# Substitutions in a minibinder against a bacterial molybdopterin synthase sulfur carrier subunit

Target sequence: MAVTVYIPTPFRRATGNRDRVTVAADDVGSLLDTLEQSYATLRGLVRNEHGEVHHHVNIFVNSEGIDALQGLKTPLQDGDEVTIIPALAGGGP

Starting binder sequence: PSVFEYYMEQLKAAEAAGNYSSMAELFRSIVNEERLSAEDRFEALFMAGQAVEELIETDPEEKAQLEALADEILDEIKAALEEIDKEAQ

In silico complex, binder last:
Amino acid sequence: MAVTVYIPTPFRRATGNRDRVTVAADDVGSLLDTLEQSYATLRGLVRNEHGEVHHHVNIFVNSEGIDALQGLKTPLQDGDEVTIIPALAGGGP
Amino acid sequence: PSVFEYYMEQLKAAEAAGNYSSMAELFRSIVNEERLSAEDRFEALFMAGQAVEELIETDPEEKAQLEALADEILDEIKAALEEIDKEAQ
Repeated sequence: MAVTVYIPTPFRRATGNRDRVTVAADDVGSLLDTLEQSYATLRGLVRNEHGEVHHHVNIFVNSEGIDALQGLKTPLQDGDEVTIIPALAGGGP
Repeated sequence: PSVFEYYMEQLKAAEAAGNYSSMAELFRSIVNEERLSAEDRFEALFMAGQAVEELIETDPEEKAQLEALADEILDEIKAALEEIDKEAQ
């Protein structure tokens, strides 16, 4: 599945200054595996060393957060847009 | 204003100045600020990194210095994310 991944501005340092990257993946977990293999500096920015998404990083498939879907096992389709964004809930609690 | 709000105002000032020196001073101030929680440090660093990346796009004369600064900010973002995860569990 050819999927477009939107990279948050500060994370572009890890993706060769690209704000968008096309990745072939069947689910969110494999998408992140492929990204981290392609861009080693991205390791530790989205997921911790145990493969868990950081508490202050959100992942959306199109307009839905993966926590409301199937998490890392959320399936992907051609033309899906995956957005990696910080959890900046207005300076949060 | 909160410590975080103070740094967001300092970020606006650094963006208005639009140069390496102002952004680098902001970055160092955030890193040295003991009163910021890990969550607020992450957010401040993320916003600073965003501002530096925008400046790289528009300031060819300081590009190399700004890119080095963006790399430093990214390292600190990674550290803050790890700290947040540890505190959560």

The site on the target combines a nonpolar patch (P8, P10, F11, L45, V57, P86, L88) with polar features, notably R13 and the loop histidines H54, H55 and H56. The 89-residue binder meets it with helices 3 and 4.

All structures and binding outcomes here are computed, not measured. Each step makes one or more substitutions in the template, the best design so far, and is compared with it.

## Step 1

Q: Binder F42, in helix 3, rests against target H56 and P86. Should F42→M be considered a gain-of-binding variant?

A: No, predicted binding is neutral, and the template stays. M42 touches the same residues, so a flexible nonpolar chain can apparently stand in for the ring.

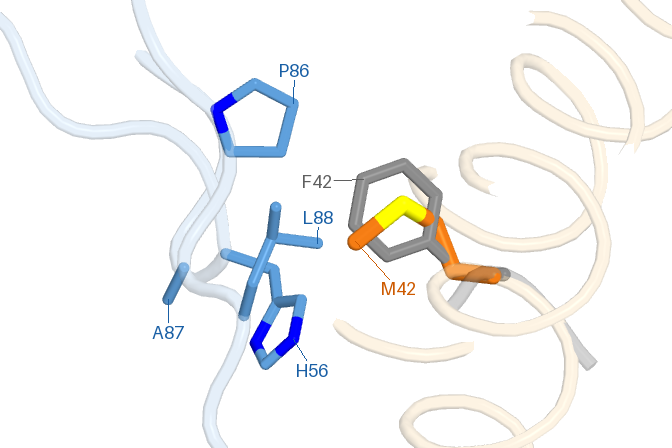
F42→M beside target H56 and P86, with the old side chain gray, the new one orange and target residues blue. Each close-up shows one of several predicted models, with close polar atoms joined by dashes; some don't hold up in repeat predictions, and the text doesn't count them.

## Step 2

Q: Binder L81, in helix 4, nestles among target L45, H54, H56 and V57. Is L81→Y harmful or helpful?

A: Harmful, by the prediction, so it is dropped. Y81 loses target H56, and nearby binder D85 loses its hydrogen bonds to target H55. The larger, polar-tipped ring probably fits this hollow less well than leucine.

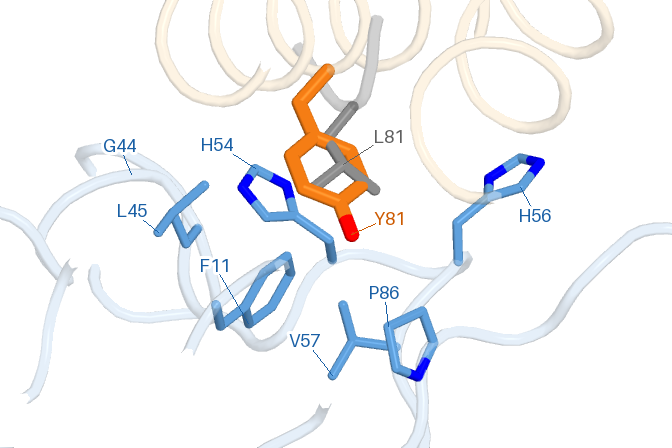
L81→Y with target L45, H54, H56 and V57.

## Step 3

Q: In binder helix 3, F42 contacts target H56 and P86, while E53 touches target T9 and forms a salt bridge with R13. Suppose F42→I and E53→I were present. Would this become a poorer binder?

A: Yes, a poorer one is predicted, and the template stays. I42 leaves both partners and only grazes target L88. I53 still meets T9 and R13 but has no charge to pair with the arginine. Either loss could be responsible.

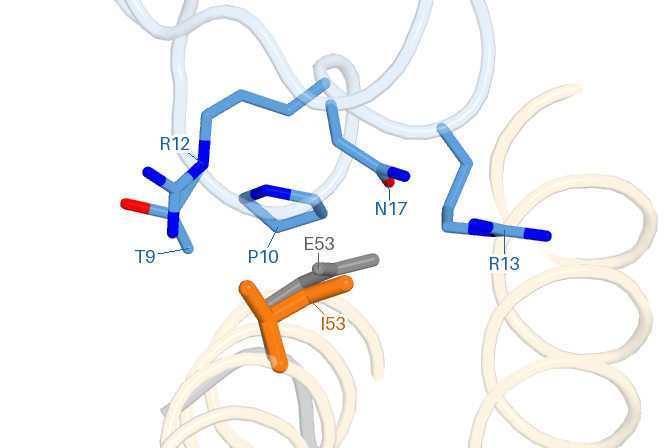
E53→I with target T9, P10, R12 and R13.

## Step 4

Q: Binder E67, in helix 4, lies against target R13. Should E67→L be considered a gain-of-binding variant?

A: No, computed binding is about the same, and the template stays. L67 also lies against R13. The glutamate has no salt bridge there to lose, which may be why its charge is dispensable.

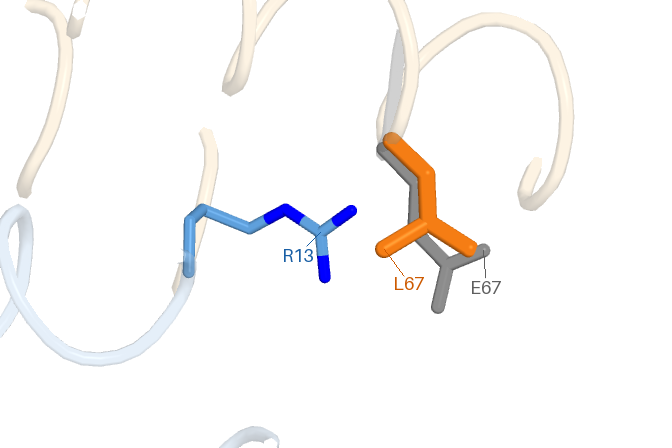
E67→L with target R13.

## Step 5

Q: Binder Q50, in helix 3, touches target T9, and binder A70, in helix 4, touches target R13. Is Q50→K with A70→E harmful or helpful?

A: Harmful in the model, so neither is kept. K50 adds target P10, E70 still touches R13, and binder E53 gains a salt bridge with target R12. These contacts do not explain the decline, and either substitution could cause it.

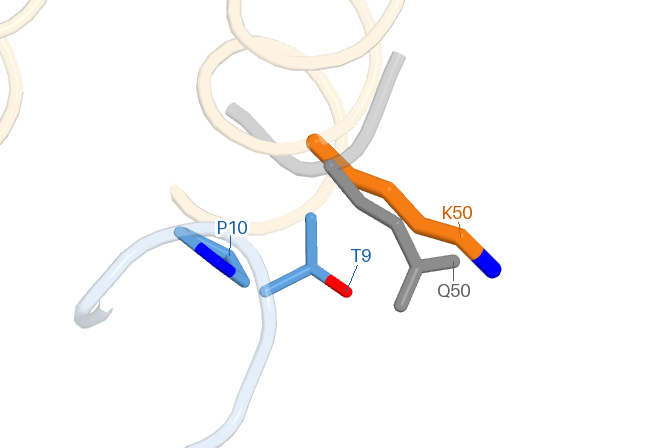
Q50→K with target T9 and P10.

## Step 6

Q: Binder I84, in helix 4, leans on target H56. Suppose I84→H were present. Would this become a poorer binder?

A: Yes, it is expected to be poorer, and the template stays. H84 touches target H55 as well and forms a hydrogen bond with H56. The added contacts give no clear reason for the loss, though a polar ring may be costly to bury beside other histidines.

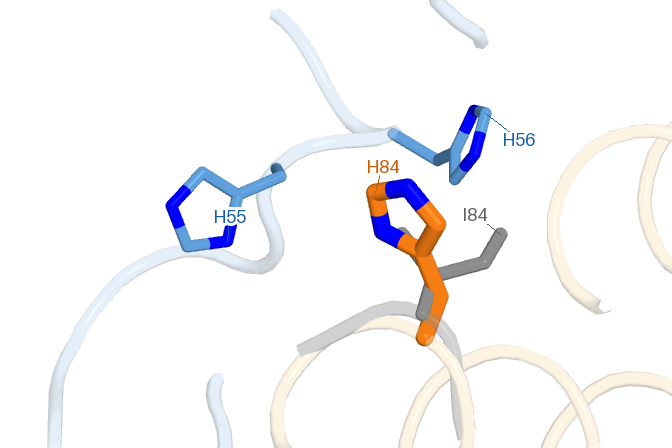
I84→H with target H55 and H56.

## Step 7

Q: Binder K78, in helix 4, lies along target G44 and L45 and donates a hydrogen bond to the backbone of R43. Should K78→R be considered a gain-of-binding variant?

A: Yes, it gains predicted binding and becomes the template. R78 keeps those contacts and adds a hydrogen bond to the backbone of target T41. Arginine's broad guanidinium group can serve several carbonyl oxygens at once, which probably suits this spot where a target helix gives way to a loop.

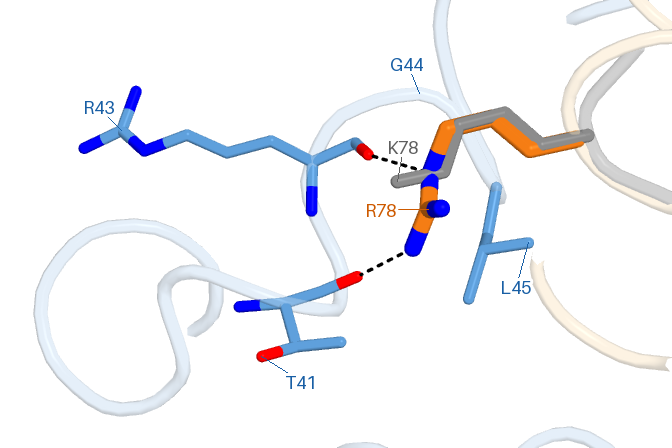
K78→R with target T41, R43, G44 and L45.

## Step 8

Q: In binder helix 3, E39 touches target H56 and Q50 touches target T9. Is E39→A with Q50→E harmful or helpful?

A: Helpful, as modelled, and both join the template. A39 still meets H56, and E50 reaches target P10 as well as T9, although binder F46 slips off target L88. Lysine at 50 also reached P10, in a pair that fared worse, so that contact alone is a weak explanation. Removing a charge at 39 or adding one at 50 may help, but the effects cannot be separated.

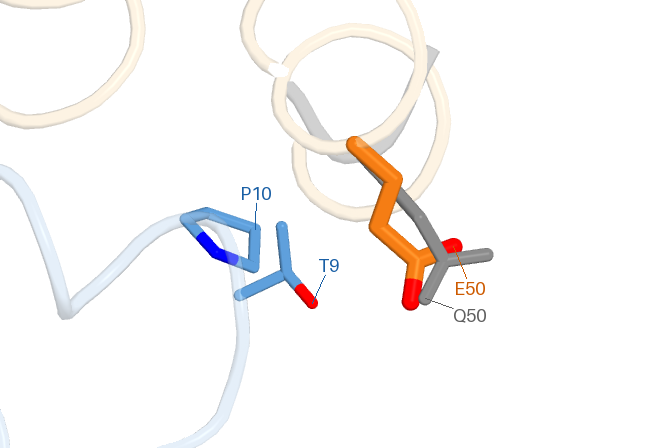
Q50→E with target T9 and P10.

## Step 9

Q: Binder E43, in helix 3, touches target L88 and G90 and forms hydrogen bonds with the backbone of A89 and G90. Binder I84 leans on target H56. Suppose E43→K and I84→A were present. Would this become a poorer binder?

A: No, a better one is predicted, and both are carried forward. K43 keeps only L88, A84 just brushes H56, and binder D85 loses a hydrogen bond to target H55. The contacts do not account for the gain, and neither substitution can take the credit alone. Bonds to the target's glycine-rich tail, which is probably mobile, may be worth little.

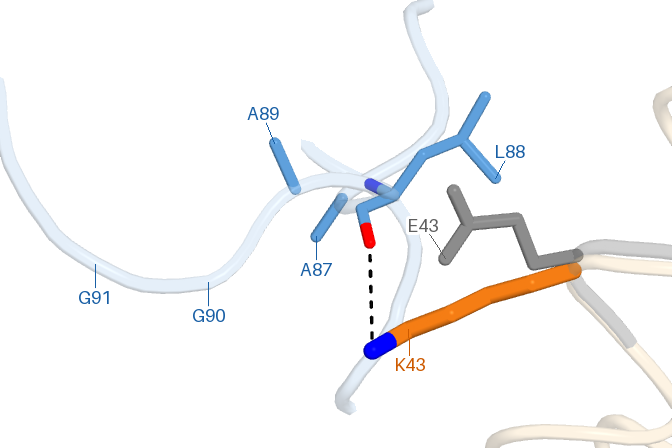
E43→K with target L88, A89, G90 and G91.

## Step 10

Q: Binder E9, in helix 1, and E72, in helix 4, make no lasting contact with the target. Should E9→Q with E72→K be considered a gain-of-binding variant?

A: No, modelled binding is neutral, and the template stays. Neither new residue engages the target, so the shift in charge is probably too remote to matter.

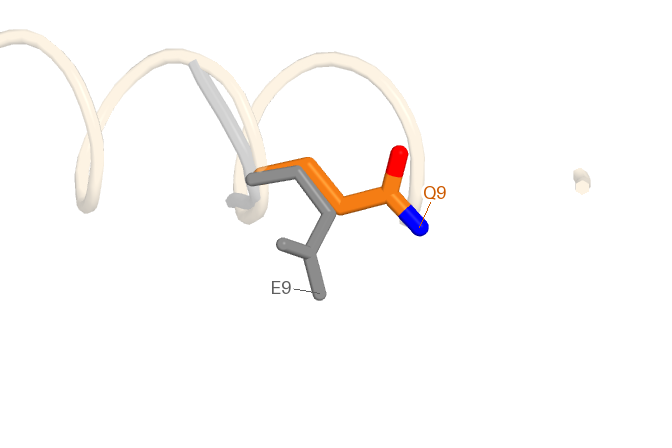
E9→Q, with no target residue near enough to draw.

## Step 11

Q: Binder E33 sits in a loop clear of the target, while E82, in helix 4, touches target H54. Is E33→D with E82→D harmful or helpful?

A: Neither, by the prediction, so the template stays. D33 remains clear, and the shorter D82 only skims target N48 and H54. Firm contact from position 82 seems to be optional.

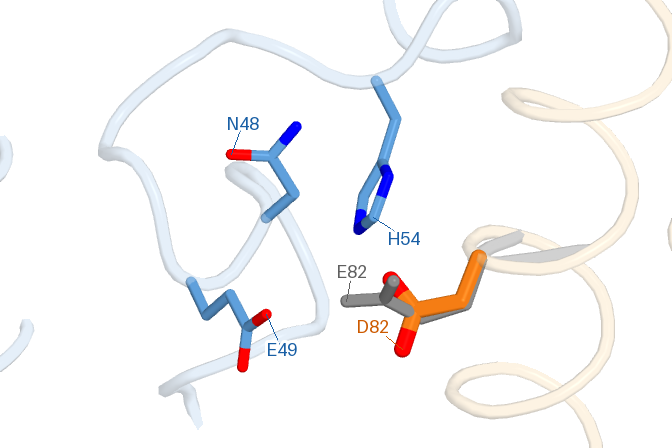
E82→D with target N48, E49 and H54.

## Step 12

Q: Binder L81 occupies the hollow formed by target L45, H54, H56 and V57. Suppose L81→E were present. Would this become a poorer binder?

A: Yes, a poorer one is computed, and leucine stays. E81 keeps L45 and H54 but loses H56 and V57. A carboxylate likely pays to shed water in this partly nonpolar space and, like tyrosine, fails to reproduce leucine's fit.

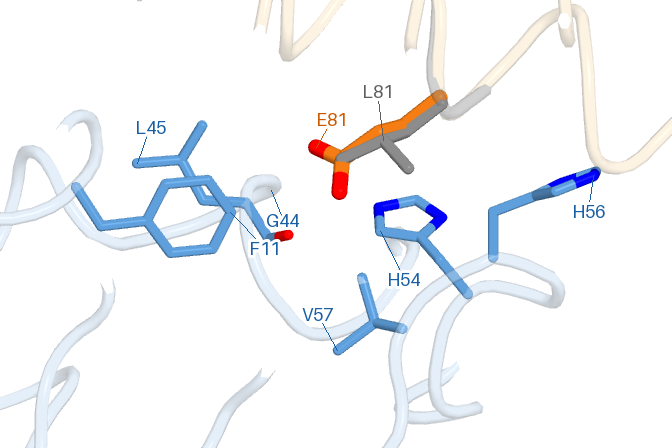
L81→E with target L45, H54, H56 and V57.

## Step 13

Q: Binder E67 now touches target R13 and forms a hydrogen bond with it through its own backbone. Binder L81 sits among target L45, H54, H56 and V57. Should E67→K with L81→R be considered a gain-of-binding variant?

A: No, it loses a great deal of predicted binding and is discarded. The binder can no longer be placed reliably on the target, so the new contacts are unknown. Earlier results at 81 make a long, charged arginine the natural suspect, but K67 could also repel target R13.

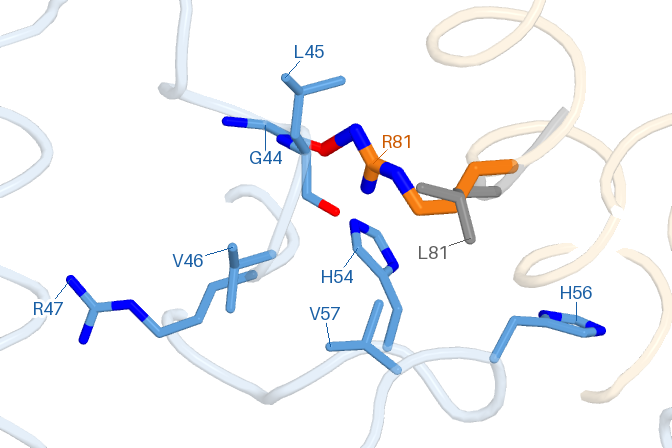
L81→R with target L45, H54, H56 and V57.

## Step 14

Q: Binder E72, in helix 4, does not engage the target. Is E72→K by itself harmful or helpful?

A: Neither, in the model, and the template stays. K72 is also out of contact, so the target seems indifferent to this charge reversal even though the same helix forms much of the interface.

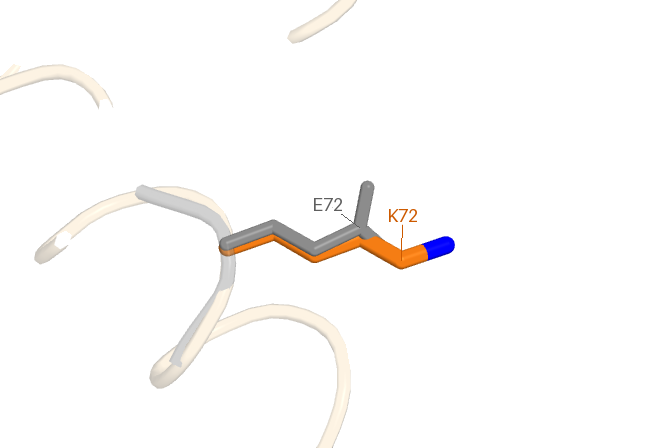
E72→K, with no target residue within drawing range.

## Step 15

Q: Binder F46, in helix 3, covers target P8, P10, F11, P86 and, in this template, L88. Binder E53 touches target T9 and forms a salt bridge with R13. Suppose F46→H and E53→K were present. Would this become a poorer binder?

A: Yes, it is expected to be poorer, and both are dropped. H46 loses P8 and F11, and K53 keeps only T9. New contacts from binder E50 to target T9 and binder I77 to target P10 do not compensate. A smaller, polar ring on the nonpolar patch and a positive charge near R13 are both plausible causes.

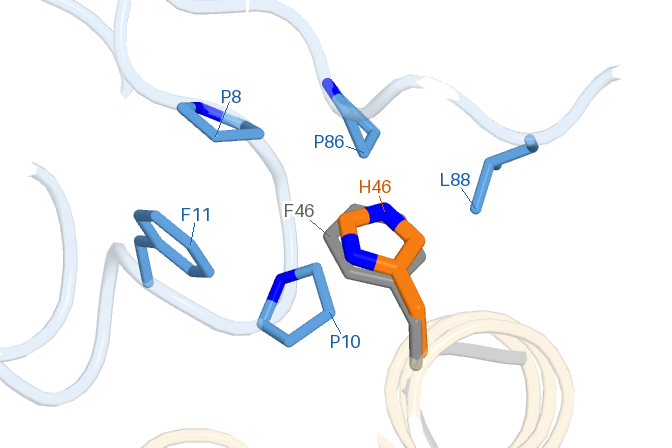
F46→H with target P8, P10, F11, P86 and L88.

## Step 16

Q: Binder E82 touches target H54. Should E82→D by itself be considered a gain-of-binding variant?

A: No, predicted binding is neutral, and the template stays. D82 again makes only glancing contact with target N48 and H54, which suggests that its partner in step 11 masks no real effect.

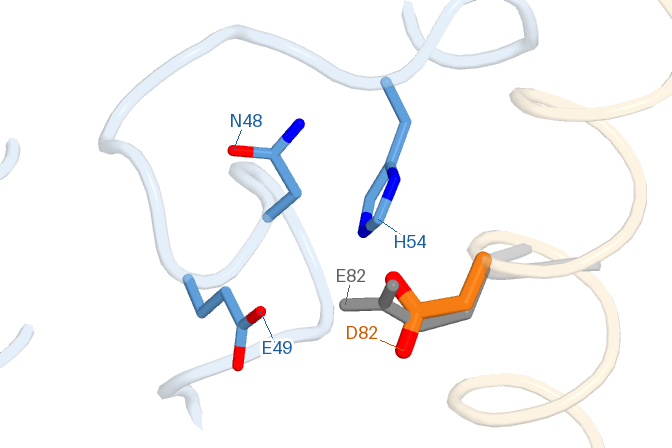
E82→D with target N48, E49 and H54.

## Step 17

Q: Binder M8 and E9, in helix 1, lie away from the interface. Is M8→Q with E9→Q harmful or helpful?

A: Neither, as computed, so the template stays. Both glutamines remain clear of the target, and this polar residue, comfortable in helices, presumably leaves the binding face undisturbed.

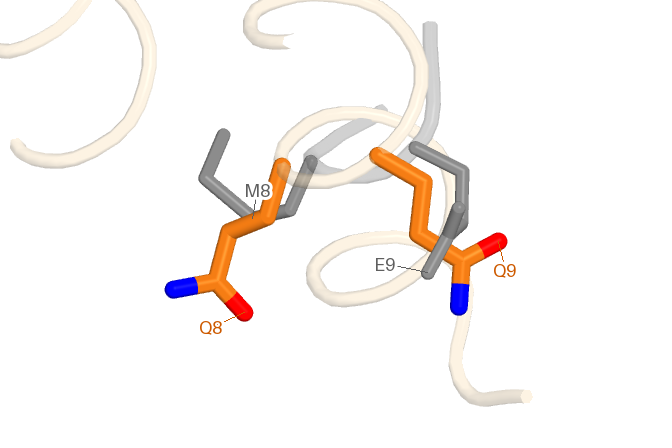
M8→Q and E9→Q, with no target residue close enough to show.

## Step 18

Q: Binder E62, in a loop, has no persistent partner on the target. Suppose E62→K were present. Would this become a poorer binder?

A: No, it is predicted to be about as good, and the template stays. K62 finds no partner either. Binder E53 loses its salt bridge with target R13 at no evident cost, a caution against blaming that bridge alone for steps 3 and 15.

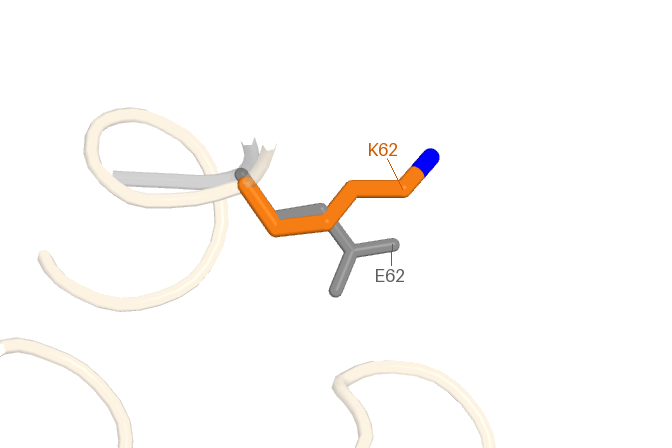
E62→K, with no target residue near enough to draw.

## Step 19

Q: Binder A51, in helix 3, does not engage the target, while E82 touches target H54. Should A51→L with E82→D be considered a gain-of-binding variant?

A: No, modelled binding is neutral, and the template stays. L51 does not engage the target either, and D82 again skims target N48 and H54. Extra nonpolar bulk seems to add nothing where it meets no target surface.

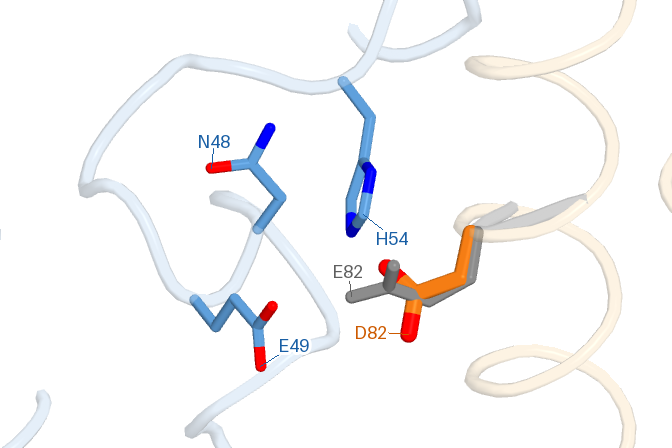
E82→D with target N48, E49 and H54.

## The final design

The best design is the template from step 9, carrying E39→A, E43→K, Q50→E, K78→R and I84→A. Its interface is modelled with confidence, and it is predicted to bind far better than the starting design.

Final binder sequence: PSVFEYYMEQLKAAEAAGNYSSMAELFRSIVNEERLSAADRFKALFMAGEAVEELIETDPEEKAQLEALADEILDEIRAALEEADKEAQ

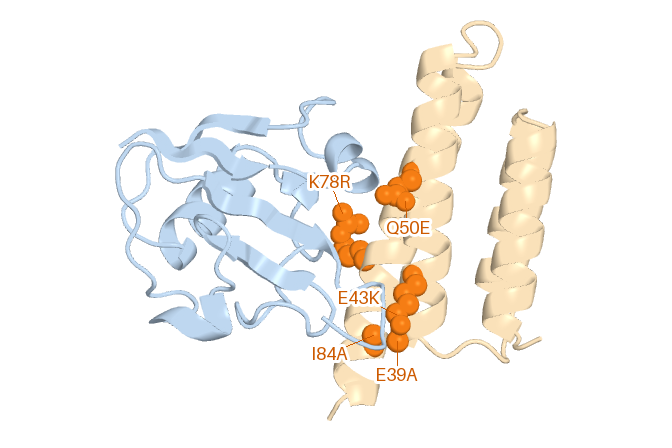
The whole final complex, with the target pale blue, the binder pale orange and the side chains that differ from the start as orange spheres.

## What this target wants

The predictions favor a nonpolar center. Binder L81 fits among target L45, H54, H56 and V57, and F46 covers the patch around target P10 and F11, though its only replacement is tested in a pair. Binder L74, never varied, adds contact with target F11 and L45. At 42, phenylalanine or methionine serves against target H56 and P86.

Around that center, the predictions favor arginine at binder 78, bonding to the backbone of target T41 and R43, the only gain traced to a single substitution. The best design also keeps acidic E53 and D71 beside target R13, and D85 bonded to target H54 and H55. Alanine at 39 and 84, lysine at 43 and glutamate at 50 are favored, but only as the pairs tested.

The predictions argue against tyrosine or charged residues at binder 81 and histidine at 84. On weaker evidence from paired substitutions, they also discourage isoleucine at 42, a polar ring at 46, and lysine at 53 or 67 near target R13. Substitutions away from the interface make little predicted difference, and added contacts alone are no guarantee of a better design.